User: The target is an acyl carrier protein from Nocardiaceae.

Target sequence: MSETLAGVADIATAFGSATGISRDLRPDDSLTKDLGIDSIASIEMMGLLESRFGVNLIDNPRIVGTETVLQLVDLINDLQTGRVA

Starting antibody Fv, with heavy (HC) and light (LC) chains each numbered sequentially: VH: QVQLVQSGAEVKKPGSSVKVSCKASGGTSRAVIISWVRQAPGQGLEWMGGILHLFGTTNYAQKFQGRVTITADESTSTAYMELSSLRSEDTAVYYCARVSISISPSSYSRRYIKEIWGQGTTVTVSS VL: QSALTQPASVSASPGQSITISCTGTSSDVGGNNYVSWYQQHPGKAPKLLIFDVSKRPSGVSHRFSGSKSGNTASLTISGLQAEDEADYYCASKKDGDDWVFGTGTKVTVL

Computed backbone of the complex, before any changes:
Amino acid sequence: MSETLAGVADIATAFGSATGISRDLRPDDSLTKDLGIDSIASIEMMGLLESRFGVNLIDNPRIVGTETVLQLVDLINDLQTGRVA
Amino acid sequence: QVQLVQSGAEVKKPGSSVKVSCKASGGTSRAVIISWVRQAPGQGLEWMGGILHLFGTTNYAQKFQGRVTITADESTSTAYMELSSLRSEDTAVYYCARVSISISPSSYSRRYIKEIWGQGTTVTVSS
Amino acid sequence: QSALTQPASVSASPGQSITISCTGTSSDVGGNNYVSWYQQHPGKAPKLLIFDVSKRPSGVSHRFSGSKSGNTASLTISGLQAEDEADYYCASKKDGDDWVFGTGTKVTVL
Repeated sequence: MSETLAGVADIATAFGSATGISRDLRPDDSLTKDLGIDSIASIEMMGLLESRFGVNLIDNPRIVGTETVLQLVDLINDLQTGRVA
Repeated sequence: QVQLVQSGAEVKKPGSSVKVSCKASGGTSRAVIISWVRQAPGQGLEWMGGILHLFGTTNYAQKFQGRVTITADESTSTAYMELSSLRSEDTAVYYCARVSISISPSSYSRRYIKEIWGQGTTVTVSS
Repeated sequence: QSALTQPASVSASPGQSITISCTGTSSDVGGNNYVSWYQQHPGKAPKLLIFDVSKRPSGVSHRFSGSKSGNTASLTISGLQAEDEADYYCASKKDGDDWVFGTGTKVTVL
């Protein structure tokens, strides 16, 4: 098993690519309130992370409840580390 | 091919509410934004608000804040717009528009957009 | 709040080119690249012609092109045809997820 685990820095990279804004992120940062991502940027971030980590985020029901950077990291890692596709 | 079919025309009295439906046939991706746009007779297009399926979040134009509610039912692929406290100036054709967004990190264009519109629903508010 | 400013009408003969302007502010057209153009024939729903300032969706004629400079976006229709006679609206994203439409331009083919 040679899967790559996500970290906060990976979320920051996708955020920067989707918005053009480079900043450090905190695990407790809210995607909508603290990062202020809009609808288009949200879809773009998720698509970039799907491509990077080989996971399906957009159609996963848990994405609706994902509010913070850490919750997003945990979701990606849950989907990648031992899950059937 | 995805199509949007809206509910039929409505005649309403001032002070009442209207709820317009917008059903998508076909695609079911959550990378979808549903927008509601109205057009009063002889007037231009006016954005009312929208819903992002990805997070289930809504956004409303300030003009309609407090009077409009936009919802979606994923199980039936149907979005709804409800406008309350109707006035005569709310007489308009109400459109839904569905924007599907695809991301390709390997292409020069990071976004591919497909946008389709419903046929419109005429709402007449008269005393 | 305020609609984006478009000329009320533009006319030209078949085969000519026209350009429709769409002027906003640094908070919308000038502040982002989420600028779209729509064509609307009488009694019909609008049709997306251009998104992201200059990109054409699949199935839209290459005769339609878009650009922007500063707070003004432009739609150019080259090789004008009778079926191009319609109303044209720009739209721009504002802060957050808000959108605003332009005032609309009636294009007449002479």

Advisor: All structures and binding outcomes here come from computation, not from measurement.

User: If L to I at HC position 52 goes in, is the complex more or less stable?

Advisor: Less stable, by prediction. HC L52, in CDR-H2, rests against target S39 and I43. Isoleucine branches closer to the backbone and keeps only S39, so lost hydrophobic cover of I43 may be the cost. The starting design remains the incumbent.

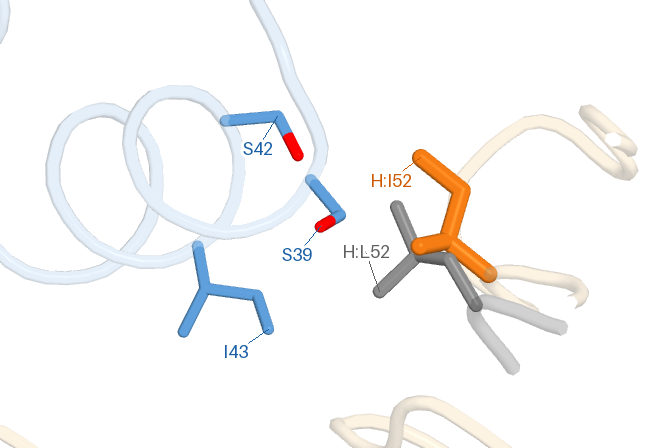
L to I at HC 52 near target S39, S42 and I43, with the old side chain gray, the new one orange and target residues blue. Only one of the repeated predictions is pictured each time, with dashes for its possible hydrogen bonds; some don't hold up in repeat predictions, and the text doesn't count them.

User: Does R to Y at HC position 111 make this a weaker binder?

Advisor: Not weaker; predicted stronger, in fact. This CDR-H3 arginine lies against target I40 and forms a salt bridge with E44. Tyrosine gives up the bridge but keeps I40, whose hydrophobic side chain probably suits a ring better. The mutation is carried forward.

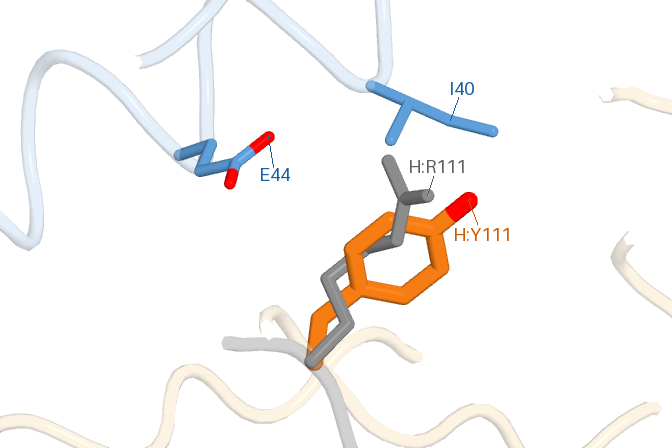
R to Y at HC 111, with target I40 and E44.

User: How is the favourability of binding affected by these HC mutations together: V to L at position 32, L to I at 52, F to Q at 55 and I to L at 103?

Advisor: It falls sharply in the prediction. HC L52 loses its known place against target S39 and I43 only in the sense that the whole variant cannot be positioned reliably. Previously, HC V32 grazed I43, F55 skimmed the area around L31 and I63, and I103 met I43, E44 and G47. The change at 52 already hurt alone, but the blame cannot be divided. The incumbent stays.

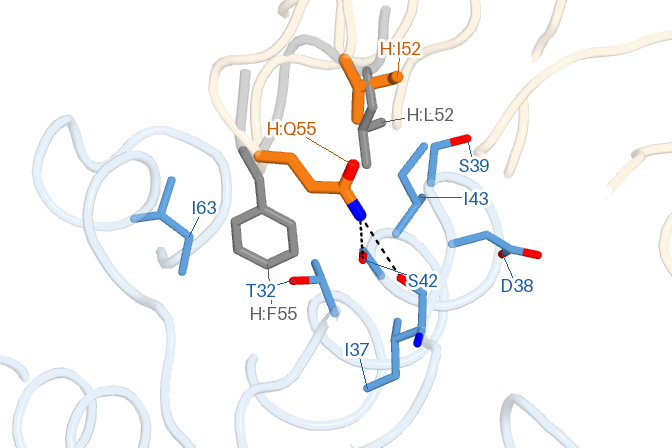
F to Q at HC 55 and L to I at HC 52, with target residues including T32, S39, I43 and I63.

User: With D to F at LC position 97, is the complex more or less stable?

Advisor: Less stable, the model says. Although LC D97 in CDR-L3 sits near the like-charged target D38, it hydrogen-bonds to the side chain and backbone of S39. Phenylalanine cannot make those bonds and finds no lasting contact. They seem to outweigh the repulsion, and aspartate stays.

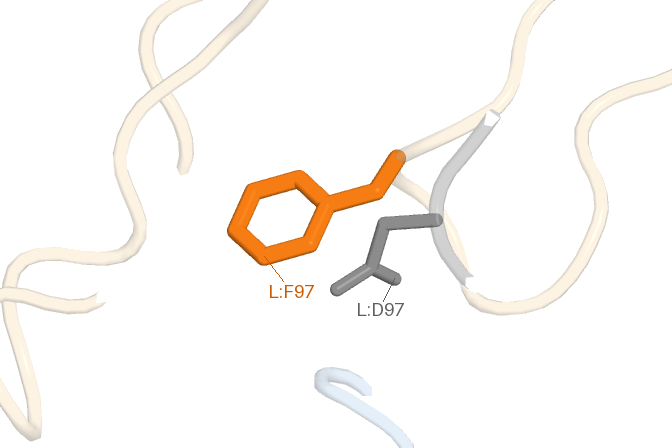
D to F at LC 97, with the old binder overlaid on the new pose and no target residue near enough to draw.

User: Is binding weaker with S to P at HC position 29, R to N at 30, L to N at 52 and I to V at 103?

Advisor: Yes, predicted to be far weaker, with no dependable pose. In the incumbent, HC S29 brushes target D59, R30 meets I58 and makes a backbone hydrogen bond with D59, and L52 and I103 flank I43. Less hydrophobic bulk around I43 could matter, but no mutation is isolated, and none is kept.

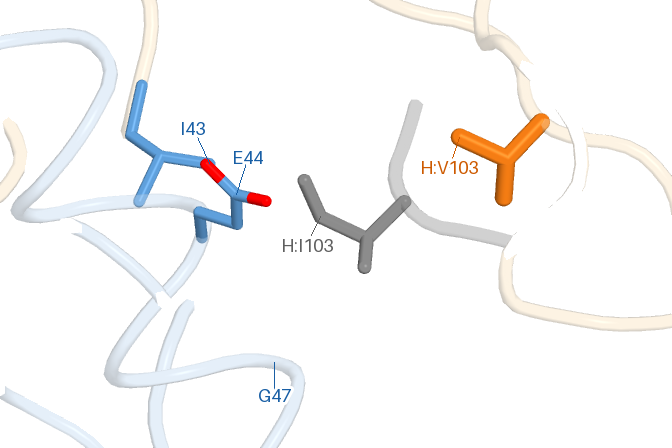
I to V at HC 103, overlaid on the earlier design's pose, with target I43, E44 and G47.

User: What happens to favourability with L to F at HC position 52, S to G at 107, Y to R at 108 and S to A at 109?

Advisor: It is predicted to go up. HC F52 keeps target S39 and I43 and adds S42. HC 107 to 109 previously made no stable contact; now G107 and R108 graze E44, while A109 nestles against I40, I43 and E44, with a backbone hydrogen bond to E44. Fuller coverage of this helix plausibly helps, though the credit belongs to the group. This becomes the incumbent.

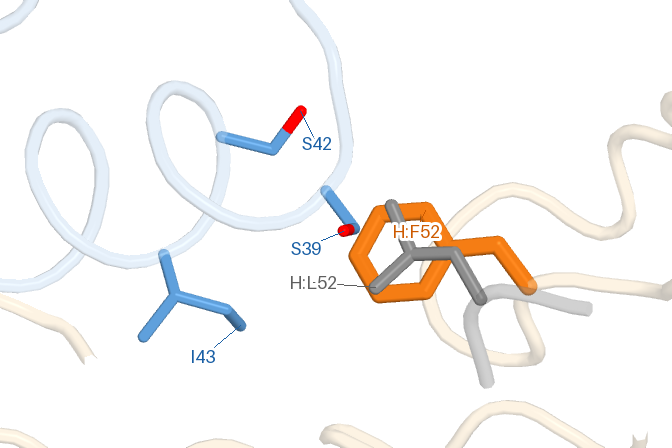
L to F at HC 52, with target S39, S42 and I43.

User: Would I to L at HC position 33 leave the complex more or less stable?

Advisor: Much less stable, as modelled. HC I33 in CDR-H1 sits against target S39, whereas leucine only grazes I43. The binder shifts, and HC A31 leaves I43, F52 leaves S42 and L54 leaves I63, despite new contacts elsewhere. The two side chains are the same size, so shape seems decisive. Isoleucine stays.

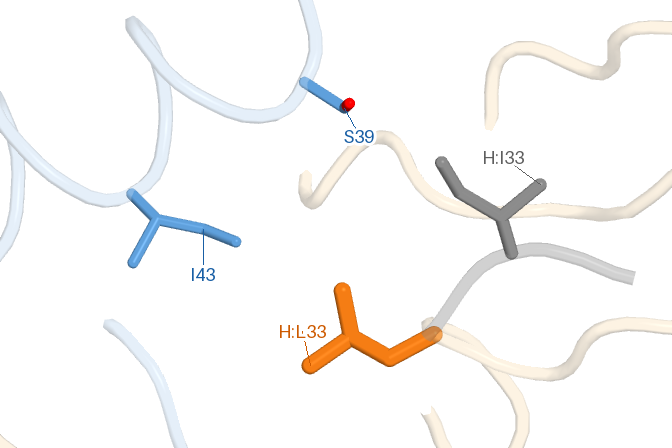
I to L at HC 33, with target S39 and I43.

User: Is it a weaker binder with R to T at HC position 30, F to G at HC 52, A to I at HC 109 and Y to H at LC 34?

Advisor: Yes, far weaker by prediction, and the pose moves. HC 30 trades target P61 for a faint touch on D59, G52 retains only a trace of contact with S39, and I109 loses alanine's hold on I40, I43 and E44. LC 34 still meets I40. Removing a ring while enlarging a snug residue may spoil the fit, but the effects are inseparable. The incumbent stands.

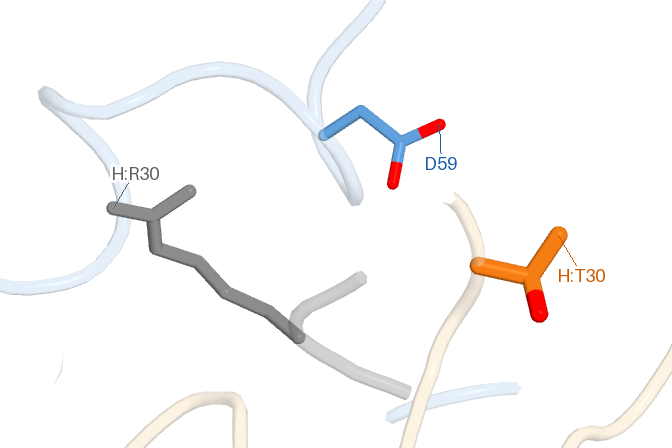
R to T at HC 30 near target D59, with the old binder overlaid on the new pose.

User: How does D to L at LC position 97 affect favourability?

Advisor: The computed favourability drops steeply. Leucine hardly reaches target S39 and loses aspartate's hydrogen bonds, and the salt bridge from LC K93 to target D38 also goes. As with phenylalanine, a nonpolar group appears ill suited to this polar spot, so aspartate stays.

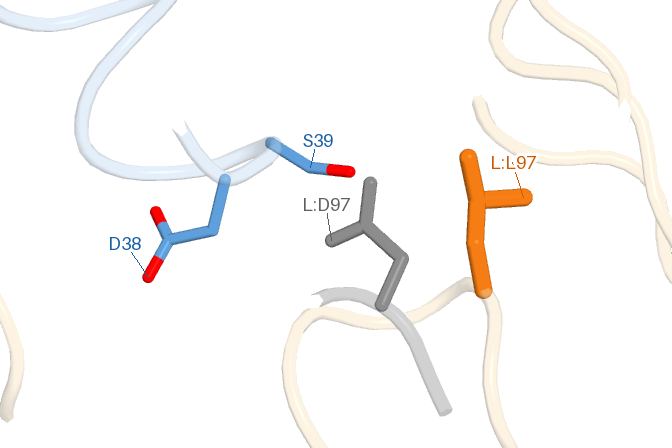
D to L at LC 97, with target D38 and S39.

User: If L to P goes in at HC position 54, is the complex more or less stable?

Advisor: Far less stable in the prediction. HC L54 spans target I58 and I63, but proline reaches only I58, and neighbouring HC F55 loses L31. Proline's short reach and constrained backbone could both contribute. Leucine is retained.

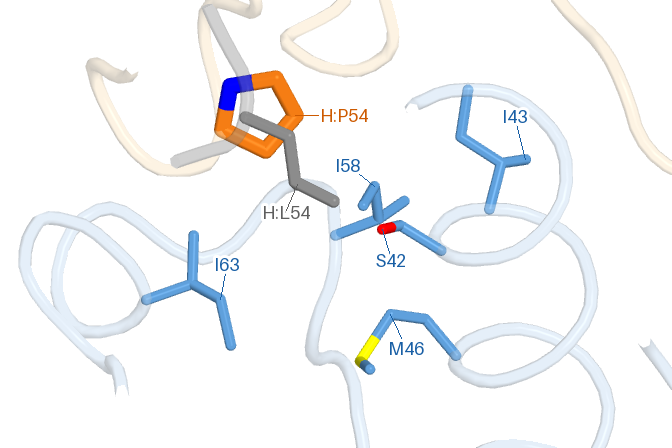
L to P at HC 54, with target S42, I43, M46, I58 and I63.

User: Do F to Y at HC position 55, I to V at HC 103, K to I at LC 93 and D to S at LC 97 weaken binding?

Advisor: Yes, predicted binding is much weaker. The ring at HC 55 keeps target T32 but swaps L31 and I63 for S42 and M46, and V103 loosens on I43. Both new LC residues disengage, losing the D38 salt bridge and S39 hydrogen bonds. That polar loss fits earlier steps, though it is not isolated here. The incumbent holds.

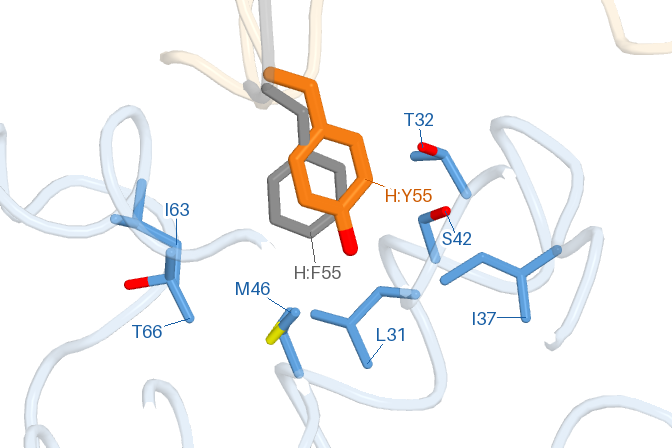
F to Y at HC 55, with target residues including L31, T32, S42, M46 and I63.

User: How is favourability affected by A to F at HC position 31?

Advisor: It is predicted to fall a long way. HC A31 tucks against target I43, while phenylalanine has no settled contact. The ring is probably too large for that space, and alanine stays.

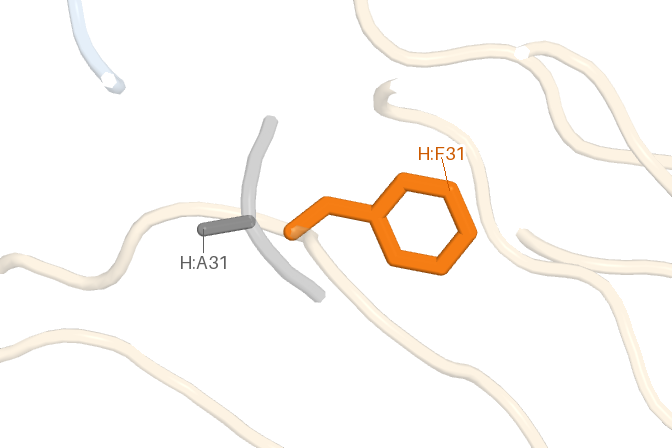
A to F at HC 31, with the old binder overlaid on the new pose and no target residue within drawing range.

User: With G to L at HC position 56, is the complex more or less stable?

Advisor: More stable, according to the model. Glycine makes no consistent contact, whereas leucine reaches target V64, probably extending CDR-H2's hydrophobic patch. HC R108 also settles against E44 and hydrogen-bonds to the S17 backbone. This is the new incumbent.

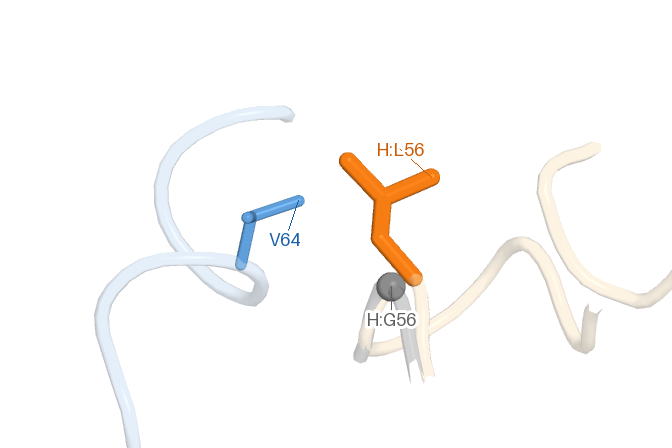
G to L at HC 56, with target V64.

User: Is binding weaker with I to P at HC position 33, L to A at 56, R to K at 108 and A to V at 109?

Advisor: Yes, expected to be far weaker. HC P33 loses target S39, A56 scarcely reaches V64, and K108 lacks arginine's S17 hydrogen bond and E44 salt bridge. V109 leaves I40, I43 and E44, merely brushing G47. With the pose shifting too, no single cause stands out. The incumbent is unchanged.

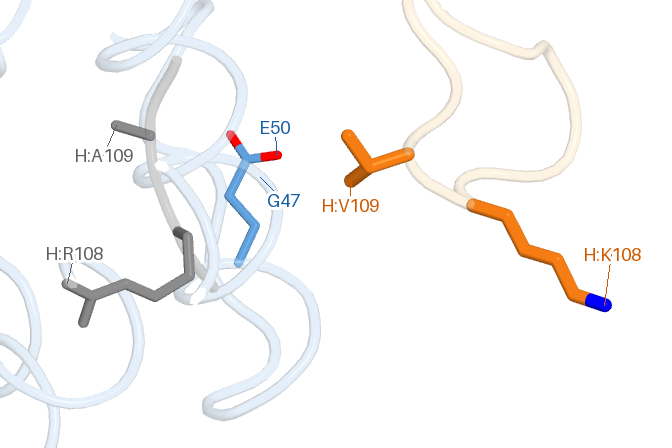
A to V at HC 109 and R to K at HC 108 near target G47 and E50, with the old binder overlaid on the new pose.

User: What does F to A at HC position 55 do to favourability?

Advisor: The prediction has it dropping sharply. HC F55 lies against target L31, T32 and I63, and alanine holds none of them. HC R108 also loses its S17 bond. The ring's nonpolar bulk seems necessary, so it stays.

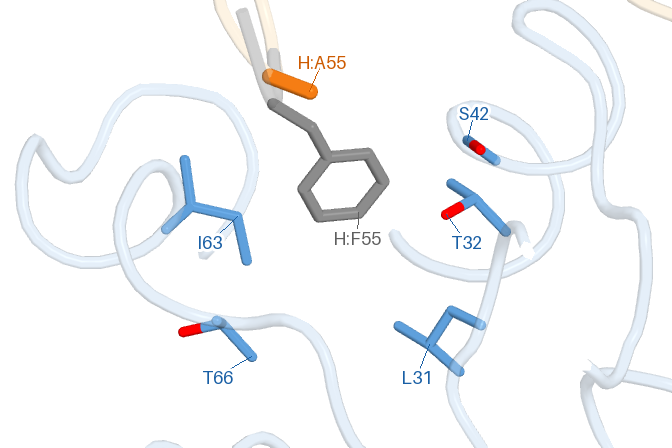
F to A at HC 55, with target L31, T32, S42, I63 and T66.

User: Which design is best overall, and what does this target want?

Advisor: The best carries HC F52, L56, G107, R108, A109 and Y111. It is predicted to bind far better than the start, with a confidently modelled interface.

Final sequence: VH: QVQLVQSGAEVKKPGSSVKVSCKASGGTSRAVIISWVRQAPGQGLEWMGGIFHLFLTTNYAQKFQGRVTITADESTSTAYMELSSLRSEDTAVYYCARVSISISPSGRARYYIKEIWGQGTTVTVSS VL: QSALTQPASVSASPGQSITISCTGTSSDVGGNNYVSWYQQHPGKAPKLLIFDVSKRPSGVSHRFSGSKSGNTASLTISGLQAEDEADYYCASKKDGDDWVFGTGTKVTVL

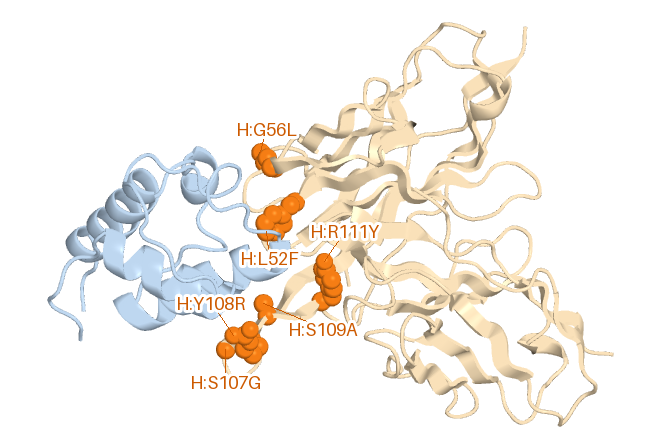
The final complex, with the target pale blue, the binder pale orange and side chains that differ from the start as orange spheres.

The predictions favour close, largely hydrophobic cover of the target's S39 to E44 helix, especially I40 and I43. That comes from aromatics at HC 52 and 111, isoleucines at HC 33, 101 and 103, and small alanines at HC 31 and 109. Beside it, HC L54, F55 and L56 supply nonpolar bulk for target I58, L31, I63 and V64.

At the edges, the favoured design keeps polar partners: HC R30's backbone bond with target D59, HC R108 for E44 and S17, LC K93 for D38 and LC D97 for S39. The predictions argue against nonpolar residues at LC 97, a large ring at HC 31, shortening HC 54 or 55, and assuming that leucine and isoleucine are interchangeable at HC 33 or 52.